# Designing a nanobody against a YraN family protein

The target is a YraN family protein from Slackia.

Target sequence: MCNNSLFEKAVKASARFLERRGYEVAEQNWSPEGSDESVPLIAYDDDTLVFIDVKVRNGAEGFAPEAETDREAMEVLAAKYLAETDVDPDFRVRFDIISMMVIAESRALLRHHINAFSEAA

Starting nanobody, numbered sequentially along the chain: EVQLVESGGGLVQPGGSLRLSCAASDYAASIDVWGWYRQAPGKGREFVAAISWSDRTSYADSVKGRFTISRDNSKNTVYLQMNSLRAEDTAVYYCAAIDFGSRFTAYWGQGTQVTVSS

Backbone model:
Amino acid sequence: MCNNSLFEKAVKASARFLERRGYEVAEQNWSPEGSDESVPLIAYDDDTLVFIDVKVRNGAEGFAPEAETDREAMEVLAAKYLAETDVDPDFRVRFDIISMMVIAESRALLRHHINAFSEAA
Amino acid sequence: EVQLVESGGGLVQPGGSLRLSCAASDYAASIDVWGWYRQAPGKGREFVAAISWSDRTSYADSVKGRFTISRDNSKNTVYLQMNSLRAEDTAVYYCAAIDFGSRFTAYWGQGTQVTVSS
Repeated sequence: MCNNSLFEKAVKASARFLERRGYEVAEQNWSPEGSDESVPLIAYDDDTLVFIDVKVRNGAEGFAPEAETDREAMEVLAAKYLAETDVDPDFRVRFDIISMMVIAESRALLRHHINAFSEAA
Repeated sequence: EVQLVESGGGLVQPGGSLRLSCAASDYAASIDVWGWYRQAPGKGREFVAAISWSDRTSYADSVKGRFTISRDNSKNTVYLQMNSLRAEDTAVYYCAAIDFGSRFTAYWGQGTQVTVSS
């Protein structure tokens, strides 16, 4: 199994899921200049800029736990994006996680954890 | 409210070194990421370096190996050690402090000029 191929499909499926819910997807797999690290999805939810990690597993493994997301890495990447794109600093920023579980060759379950870095999450 | 004051800029010859400092007025705010950015005349703002609350660091490729970001929590201060300076490093350098908690807040300093010329 090629993790890059499954992950790339998961990011695209997550982007479509978000678009159906009224998000405007700004970036898929965005990386800062000269970095190996990337943000799977960046999208606008109305006046909120959302940085979204995407996790995908085969169905026998269940959903990836929220703790697998490297929060510090995501926050550093978000800071880089804000500097590179000249986003108004008064924009609200949010971090979400989408976890996908593949249950058949063309079927997946999806959980969207909105505001995953808040204390309540 | 966090207020940031940069210092340590100046004129330096190519190959020289400078150490920038960024002092914060109120460290009680929950700051997740500290950063240094720069802006040369007629250009957009460019990421230089970042350090997280747990001291994980990240650098732009153009400065890797030459610049080191660090912080001193006891002084509520972030530093940028700049070595092997080049003319292309000439810019106004800005310190940033970013709180990504439940509500986004970004604090920016007013900038300090770094000029590298022979």

The structures and binding outcomes described here all come from computation, and none has been measured.

## The binder's three loops

What happens when R56S shortens an arginine in the binder's CDR2 loop? The variant is predicted to bind worse than the starting design, our baseline. Neither settles into a reliable position on the target, so contacts cannot explain the difference.

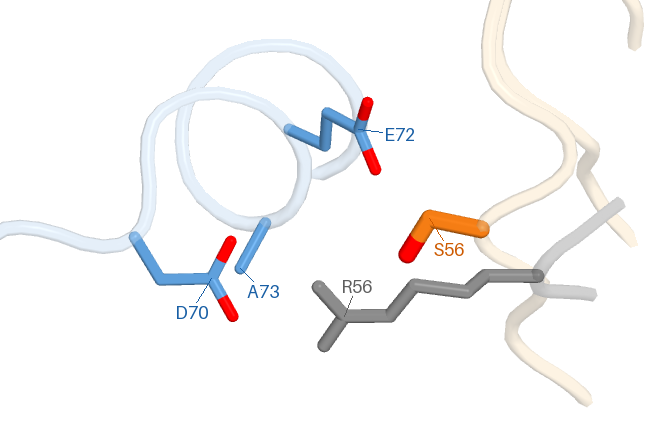
R56S near target D70, E72 and A73, with the old side chain gray, the new one orange and the target's residues blue. Each close-up shows one of several predicted models, with close polar atoms joined by dashes; the text counts only contacts that most of the models share.

How does D32E, in CDR1, fare? Predicted affinity decreases. Glutamate holds the same negative charge farther from the backbone, but the binder's placement is too uncertain to say what it meets.

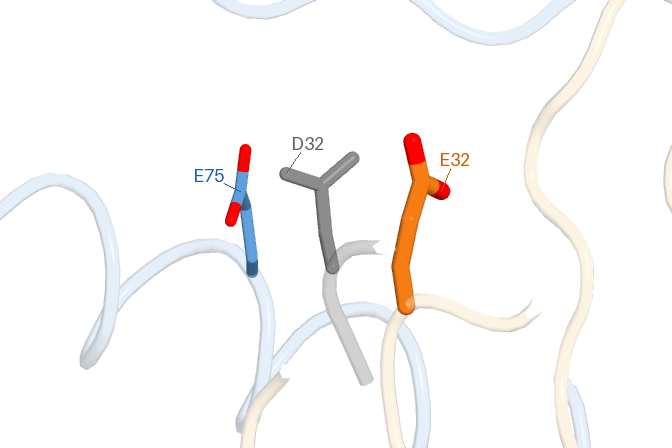
D32E beside target E75.

What does a positive charge do in CDR3, with T105K? The mutation is predicted to be neutral and is not kept. The binding mode remains unresolved with either residue.

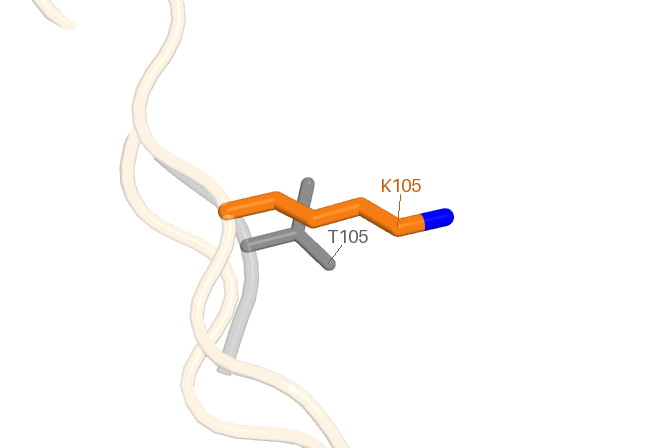
T105K, with no target residue close enough to be drawn.

And a positive charge in CDR2, with S58R? This variant comes out behind in the prediction. Arginine is much bulkier than serine, though without a dependable complex the cause stays open.

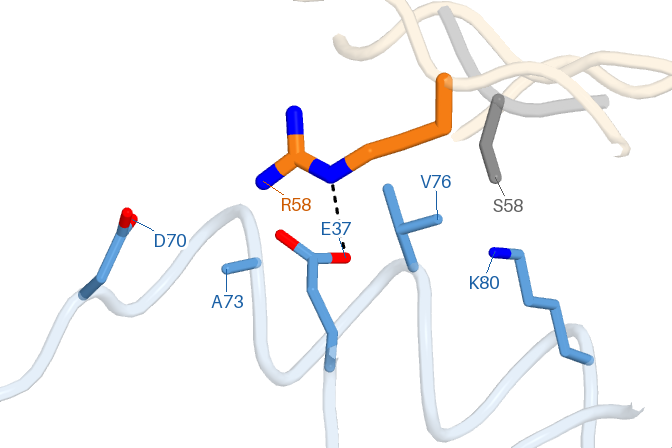
S58R with target E37, D70, A73, V76 and K80.

What follows from adding a hydroxyl to a CDR3 ring, with F104Y? Predicted binding is about the same. The model does now place the binder, with Y104 resting against target L82, P89 and V93, but the starting design remains the baseline.

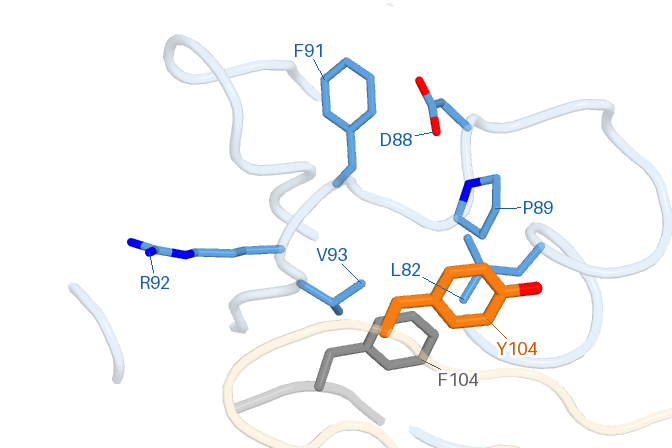
F104Y among target residues including L82, P89 and V93.

## CDR2 and neighboring CDR1

Does one extra methyl group matter, as in the CDR2 mutation S52T? It is predicted to be beneficial, and this variant becomes the baseline. Where the starting design had no well-defined placement, T52 now lies against E72, in a target helix, and hydrogen bonds to it. Threonine keeps serine's hydroxyl, and its branch may help hold that group toward the carboxylate.

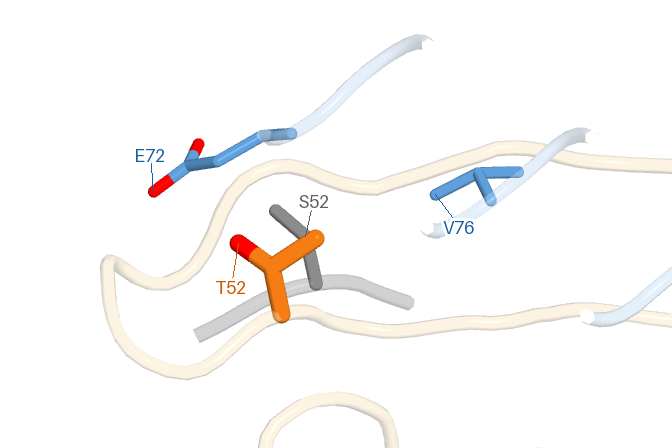
S52T with target E72 and V76.

On this baseline, what does D32Y do in CDR1? Predicted affinity decreases sharply. Binder D32 sits near target E75, so removing its negative charge might seem helpful, yet the tyrosine variant has no reliable placement. Since glutamate also fared worse earlier, the position may prefer a short side chain.

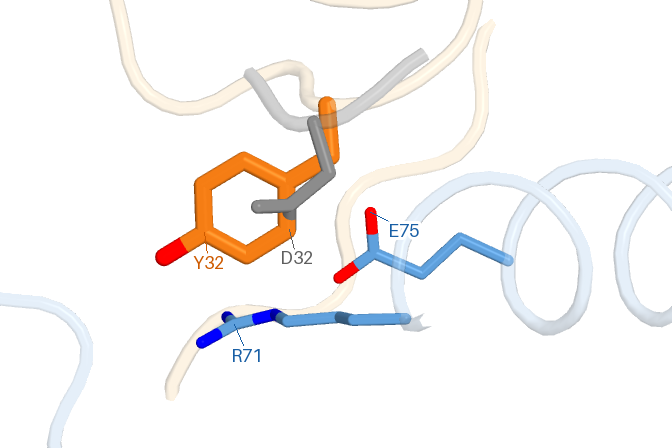
D32Y with target R71 and E75.

How does R56S fare with T52 present? It is again predicted to be deleterious. In the baseline, binder R56 forms salt bridges with target D70 and E72 and leans on E72. Serine has neither the charge nor the reach for this, and the complex becomes uncertain.

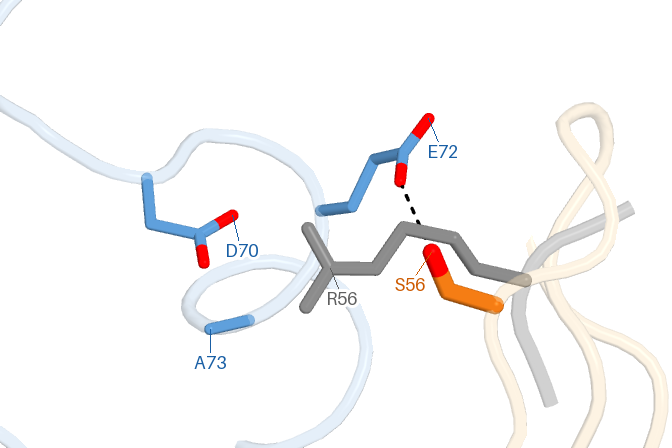
R56S with target D70, E72 and A73.

What about a somewhat longer polar residue, with R56N? The variant is predicted to bind worse. Asparagine can donate hydrogen bonds but cannot form arginine's salt bridges, and the binder's position is no longer clear. Both replacements suggest that this acidic patch favors a long, positive side chain.

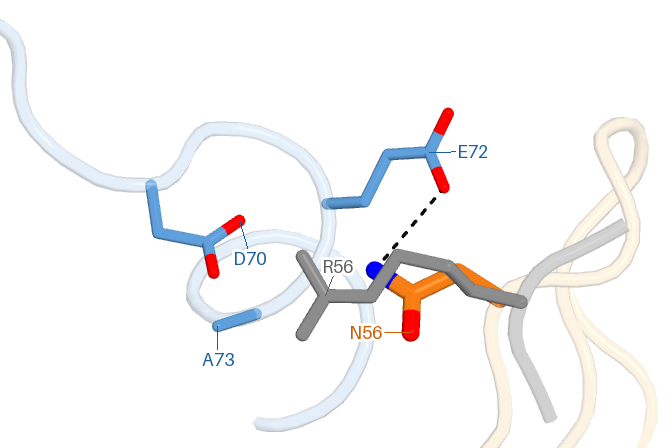
R56N with target D70, E72 and A73.

Can proline stand in for threonine, with T52P? This variant falls behind in the prediction. Proline has no hydroxyl to offer target E72 and also constrains the backbone. Either could explain why no definite complex emerges.

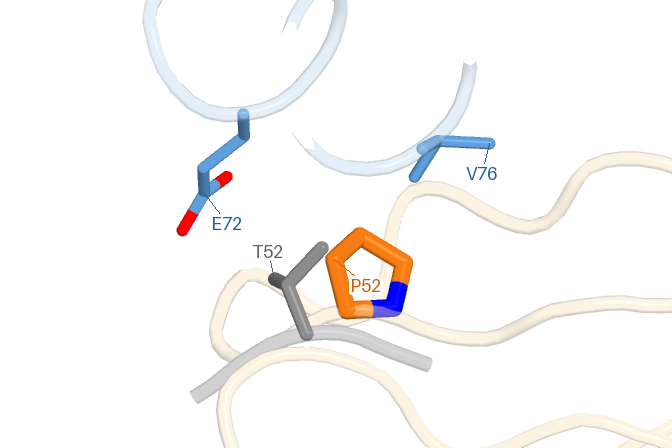
T52P with target E72 and V76.

What does a longer, hydrophobic side chain bring, with T52M? Predicted affinity decreases, and the binder is again poorly located. Methionine offers more surface for packing but cannot reproduce threonine's hydrogen bond to target E72.

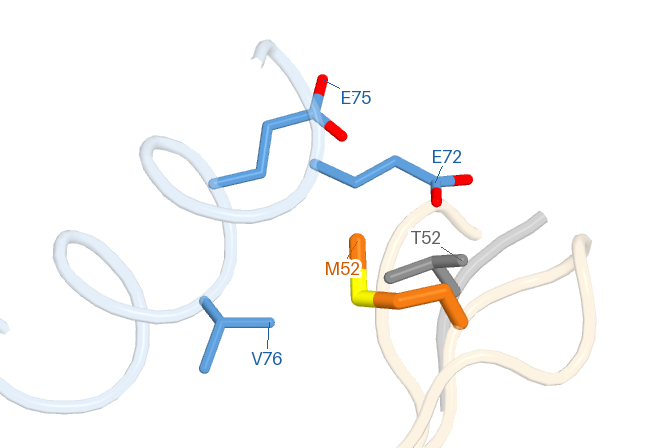
T52M with target E72, E75 and V76.

How does proline fare farther along CDR2, with S58P? It is predicted to be neutral. Serine's hydrogen bond to target K80 gives way to proline's contact with V76. Elsewhere, the backbone of binder S54 gains a hydrogen bond to target E72, and binder R103 touches target R92. These changes may offset one another, and S58 stays.

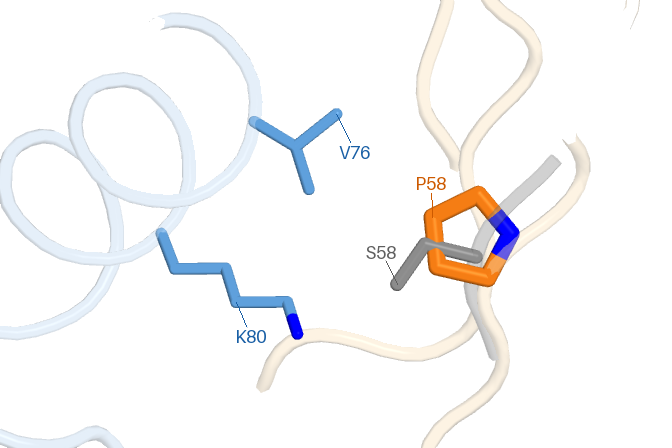
S58P with target V76 and K80.

Would a different polar group serve at position 52, with T52N? The variant is predicted to bind far worse. Asparagine could in principle replace threonine's hydrogen bond to target E72, but no trustworthy complex results. Taken together, the variants here suggest that polarity is not enough, and that the site suits a hydroxyl on a compact, branched side chain.

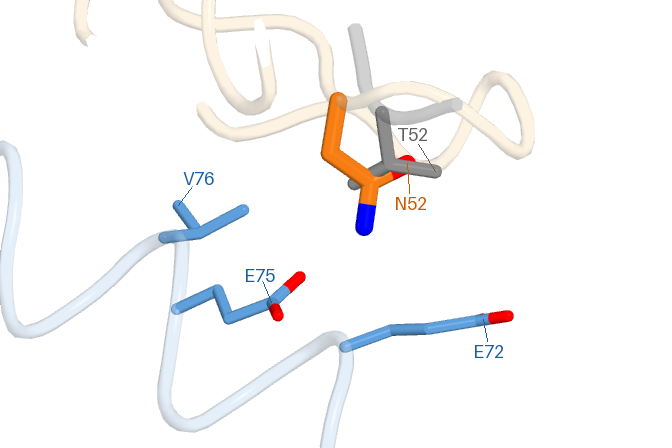
T52N with target E72, E75 and V76.

## CDR3 and CDR2

What happens when G101S adds a side chain in CDR3? Predicted affinity is essentially unchanged, and glycine stays. Neither residue makes a lasting contact with the target, which fits the lack of effect.

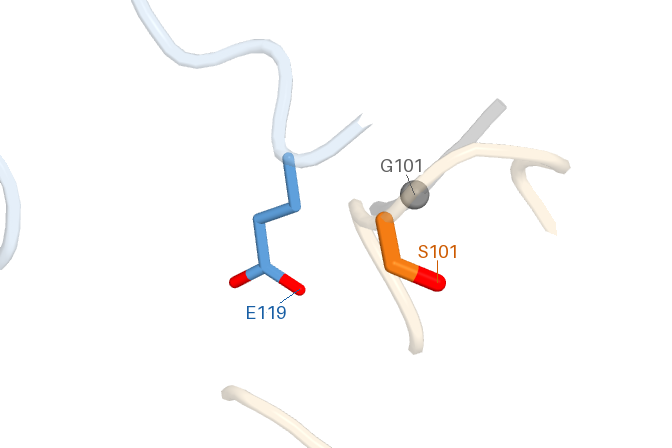
G101S near target E119.

What does exchanging aromatic rings in CDR2 do, with W53F? The prediction is about level with the baseline. Tryptophan touches target E72 and hydrogen bonds to it, whereas phenylalanine has no persistent contact. W53 is retained, but its bond appears dispensable, perhaps because binder T52 and R56 also engage E72.

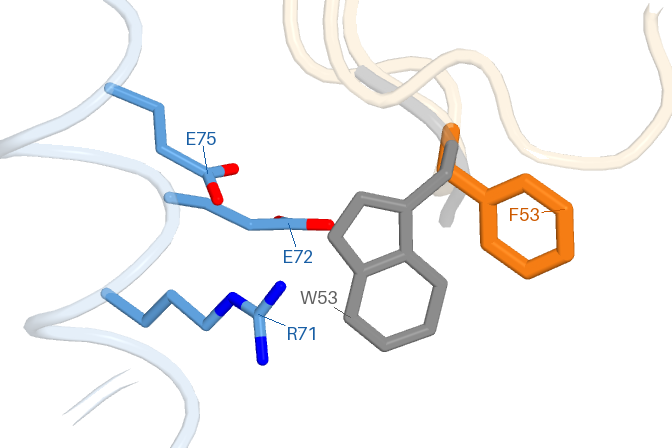
W53F with target R71, E72 and E75.

How does an amide compare with a hydroxyl, in S58N? The mutation is predicted to be neutral and is not carried forward. Asparagine preserves the hydrogen bond to target K80 and adds contact with V76. Position 58 thus seems to accept several small residues, while the larger arginine fared worse on the starting design.

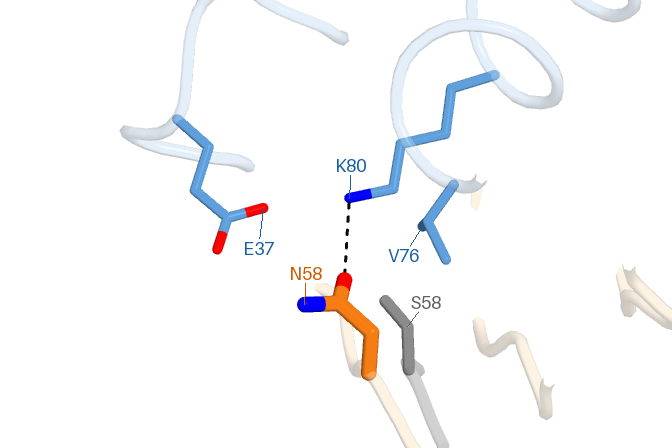
S58N with target E37, V76 and K80.

What if a CDR3 ring becomes a flexible chain, with F100M? Predicted affinity increases greatly, and this variant becomes the baseline. Phenylalanine lay against target E75, A78, A79, L82, V93 and F95. Methionine instead reaches target F51 and F117, and the binder shifts on the target.

In the new arrangement, binder framework residue Y37 meets target A79, and binder R45 hydrogen bonds to the backbone of target L82 and T85. Binder F104 loses its packing against target L82 and V93. The flexible methionine may let the nanobody seat its framework against the helix, so the benefit probably reflects the whole rearrangement.

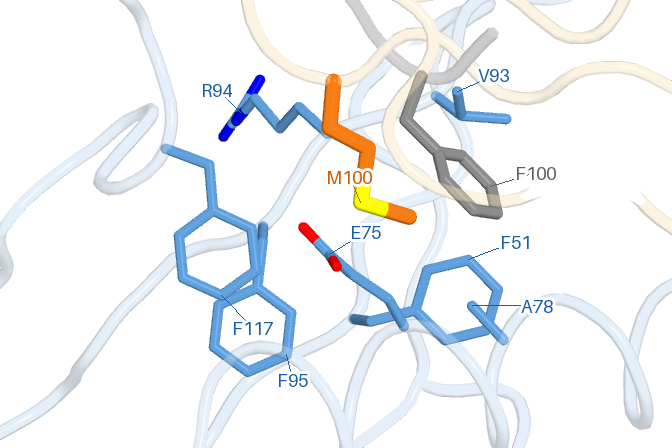
F100M among target residues including F51, E75, A78, V93, F95 and F117.

## The CDR2 turn

What does a negative charge do in CDR2, with S54D? It is predicted to be strongly deleterious. Binder S54 hydrogen bonds to target E72, and aspartate would bring a second carboxylate to that spot. Repulsion is a plausible cause, although the variant has no reliable placement to confirm it.

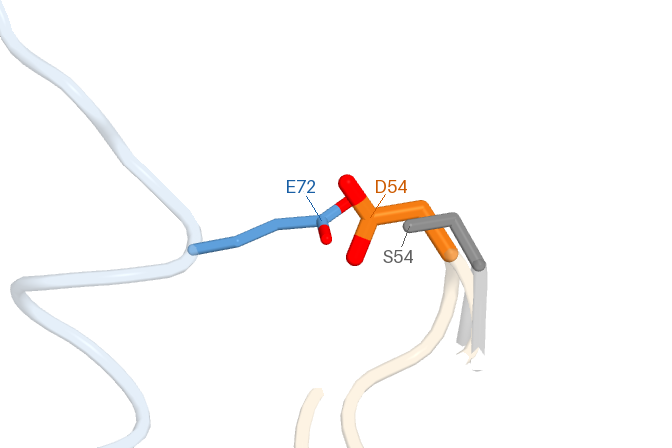
S54D near target E72, with the variant laid onto the earlier design's pose.

And removing that side chain, with S54G? The variant comes out ahead in the prediction and becomes the baseline. Glycine still hydrogen bonds to target E72, using its backbone, and its flexibility may ease the turn into that geometry. Elsewhere, the backbone of binder W108 gains a hydrogen bond to target D90, and binder D32 stops pressing against the like-charged target E75. These shifts may also contribute.

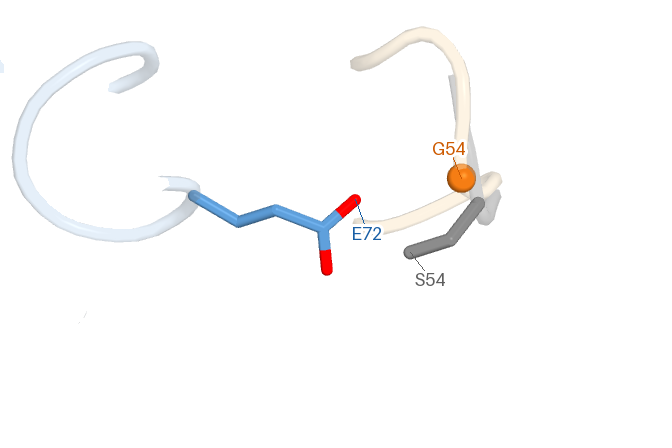
S54G with target E72.

## The whole interface

The best design carries S52T/S54G/F100M. It is predicted to bind far better than the start, and its interface is modelled with confidence.

Final sequence: EVQLVESGGGLVQPGGSLRLSCAASDYAASIDVWGWYRQAPGKGREFVAAITWGDRTSYADSVKGRFTISRDNSKNTVYLQMNSLRAEDTAVYYCAAIDMGSRFTAYWGQGTQVTVSS

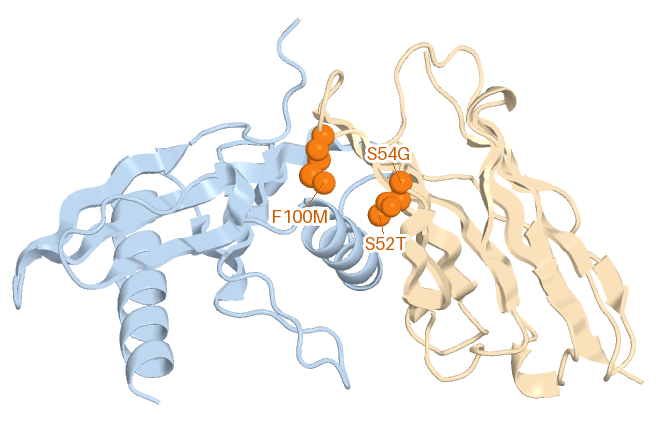
The final complex, with the target pale blue, the binder pale orange and side chains that differ from the start as orange spheres.

At the target's acidic patch around D70 and E72, the predictions favor a precise set of CDR2 partners. Binder T52 supplies a compact hydroxyl, G54 a backbone hydrogen bond, and R56 a long positive side chain that pairs with D70. In CDR1, the short D32 forms a salt bridge with target R71 despite remaining near E75.

Farther along the helix, the modelled interface is largely hydrophobic. Binder Y37, F47 and I98 cover target A79 and its neighbors, while binder R45 bonds to the backbone of target L82. At position 100, the predictions prefer flexible methionine to phenylalanine, and it finishes against target E75, F95 and F117. Binder F104, A106 and W108 pair backbone to backbone with target V93, F91 and P89, and binder G101 does so with target E119. These backbone pairings belong to the final model, and their separate contributions are untested.

The predictions tolerate the conservative changes tried at binder positions 53 and 101, and small residues at 58. They disfavor a negative charge at 54, the loss of arginine at 56, larger side chains at 32, and every alternative to threonine tried at 52.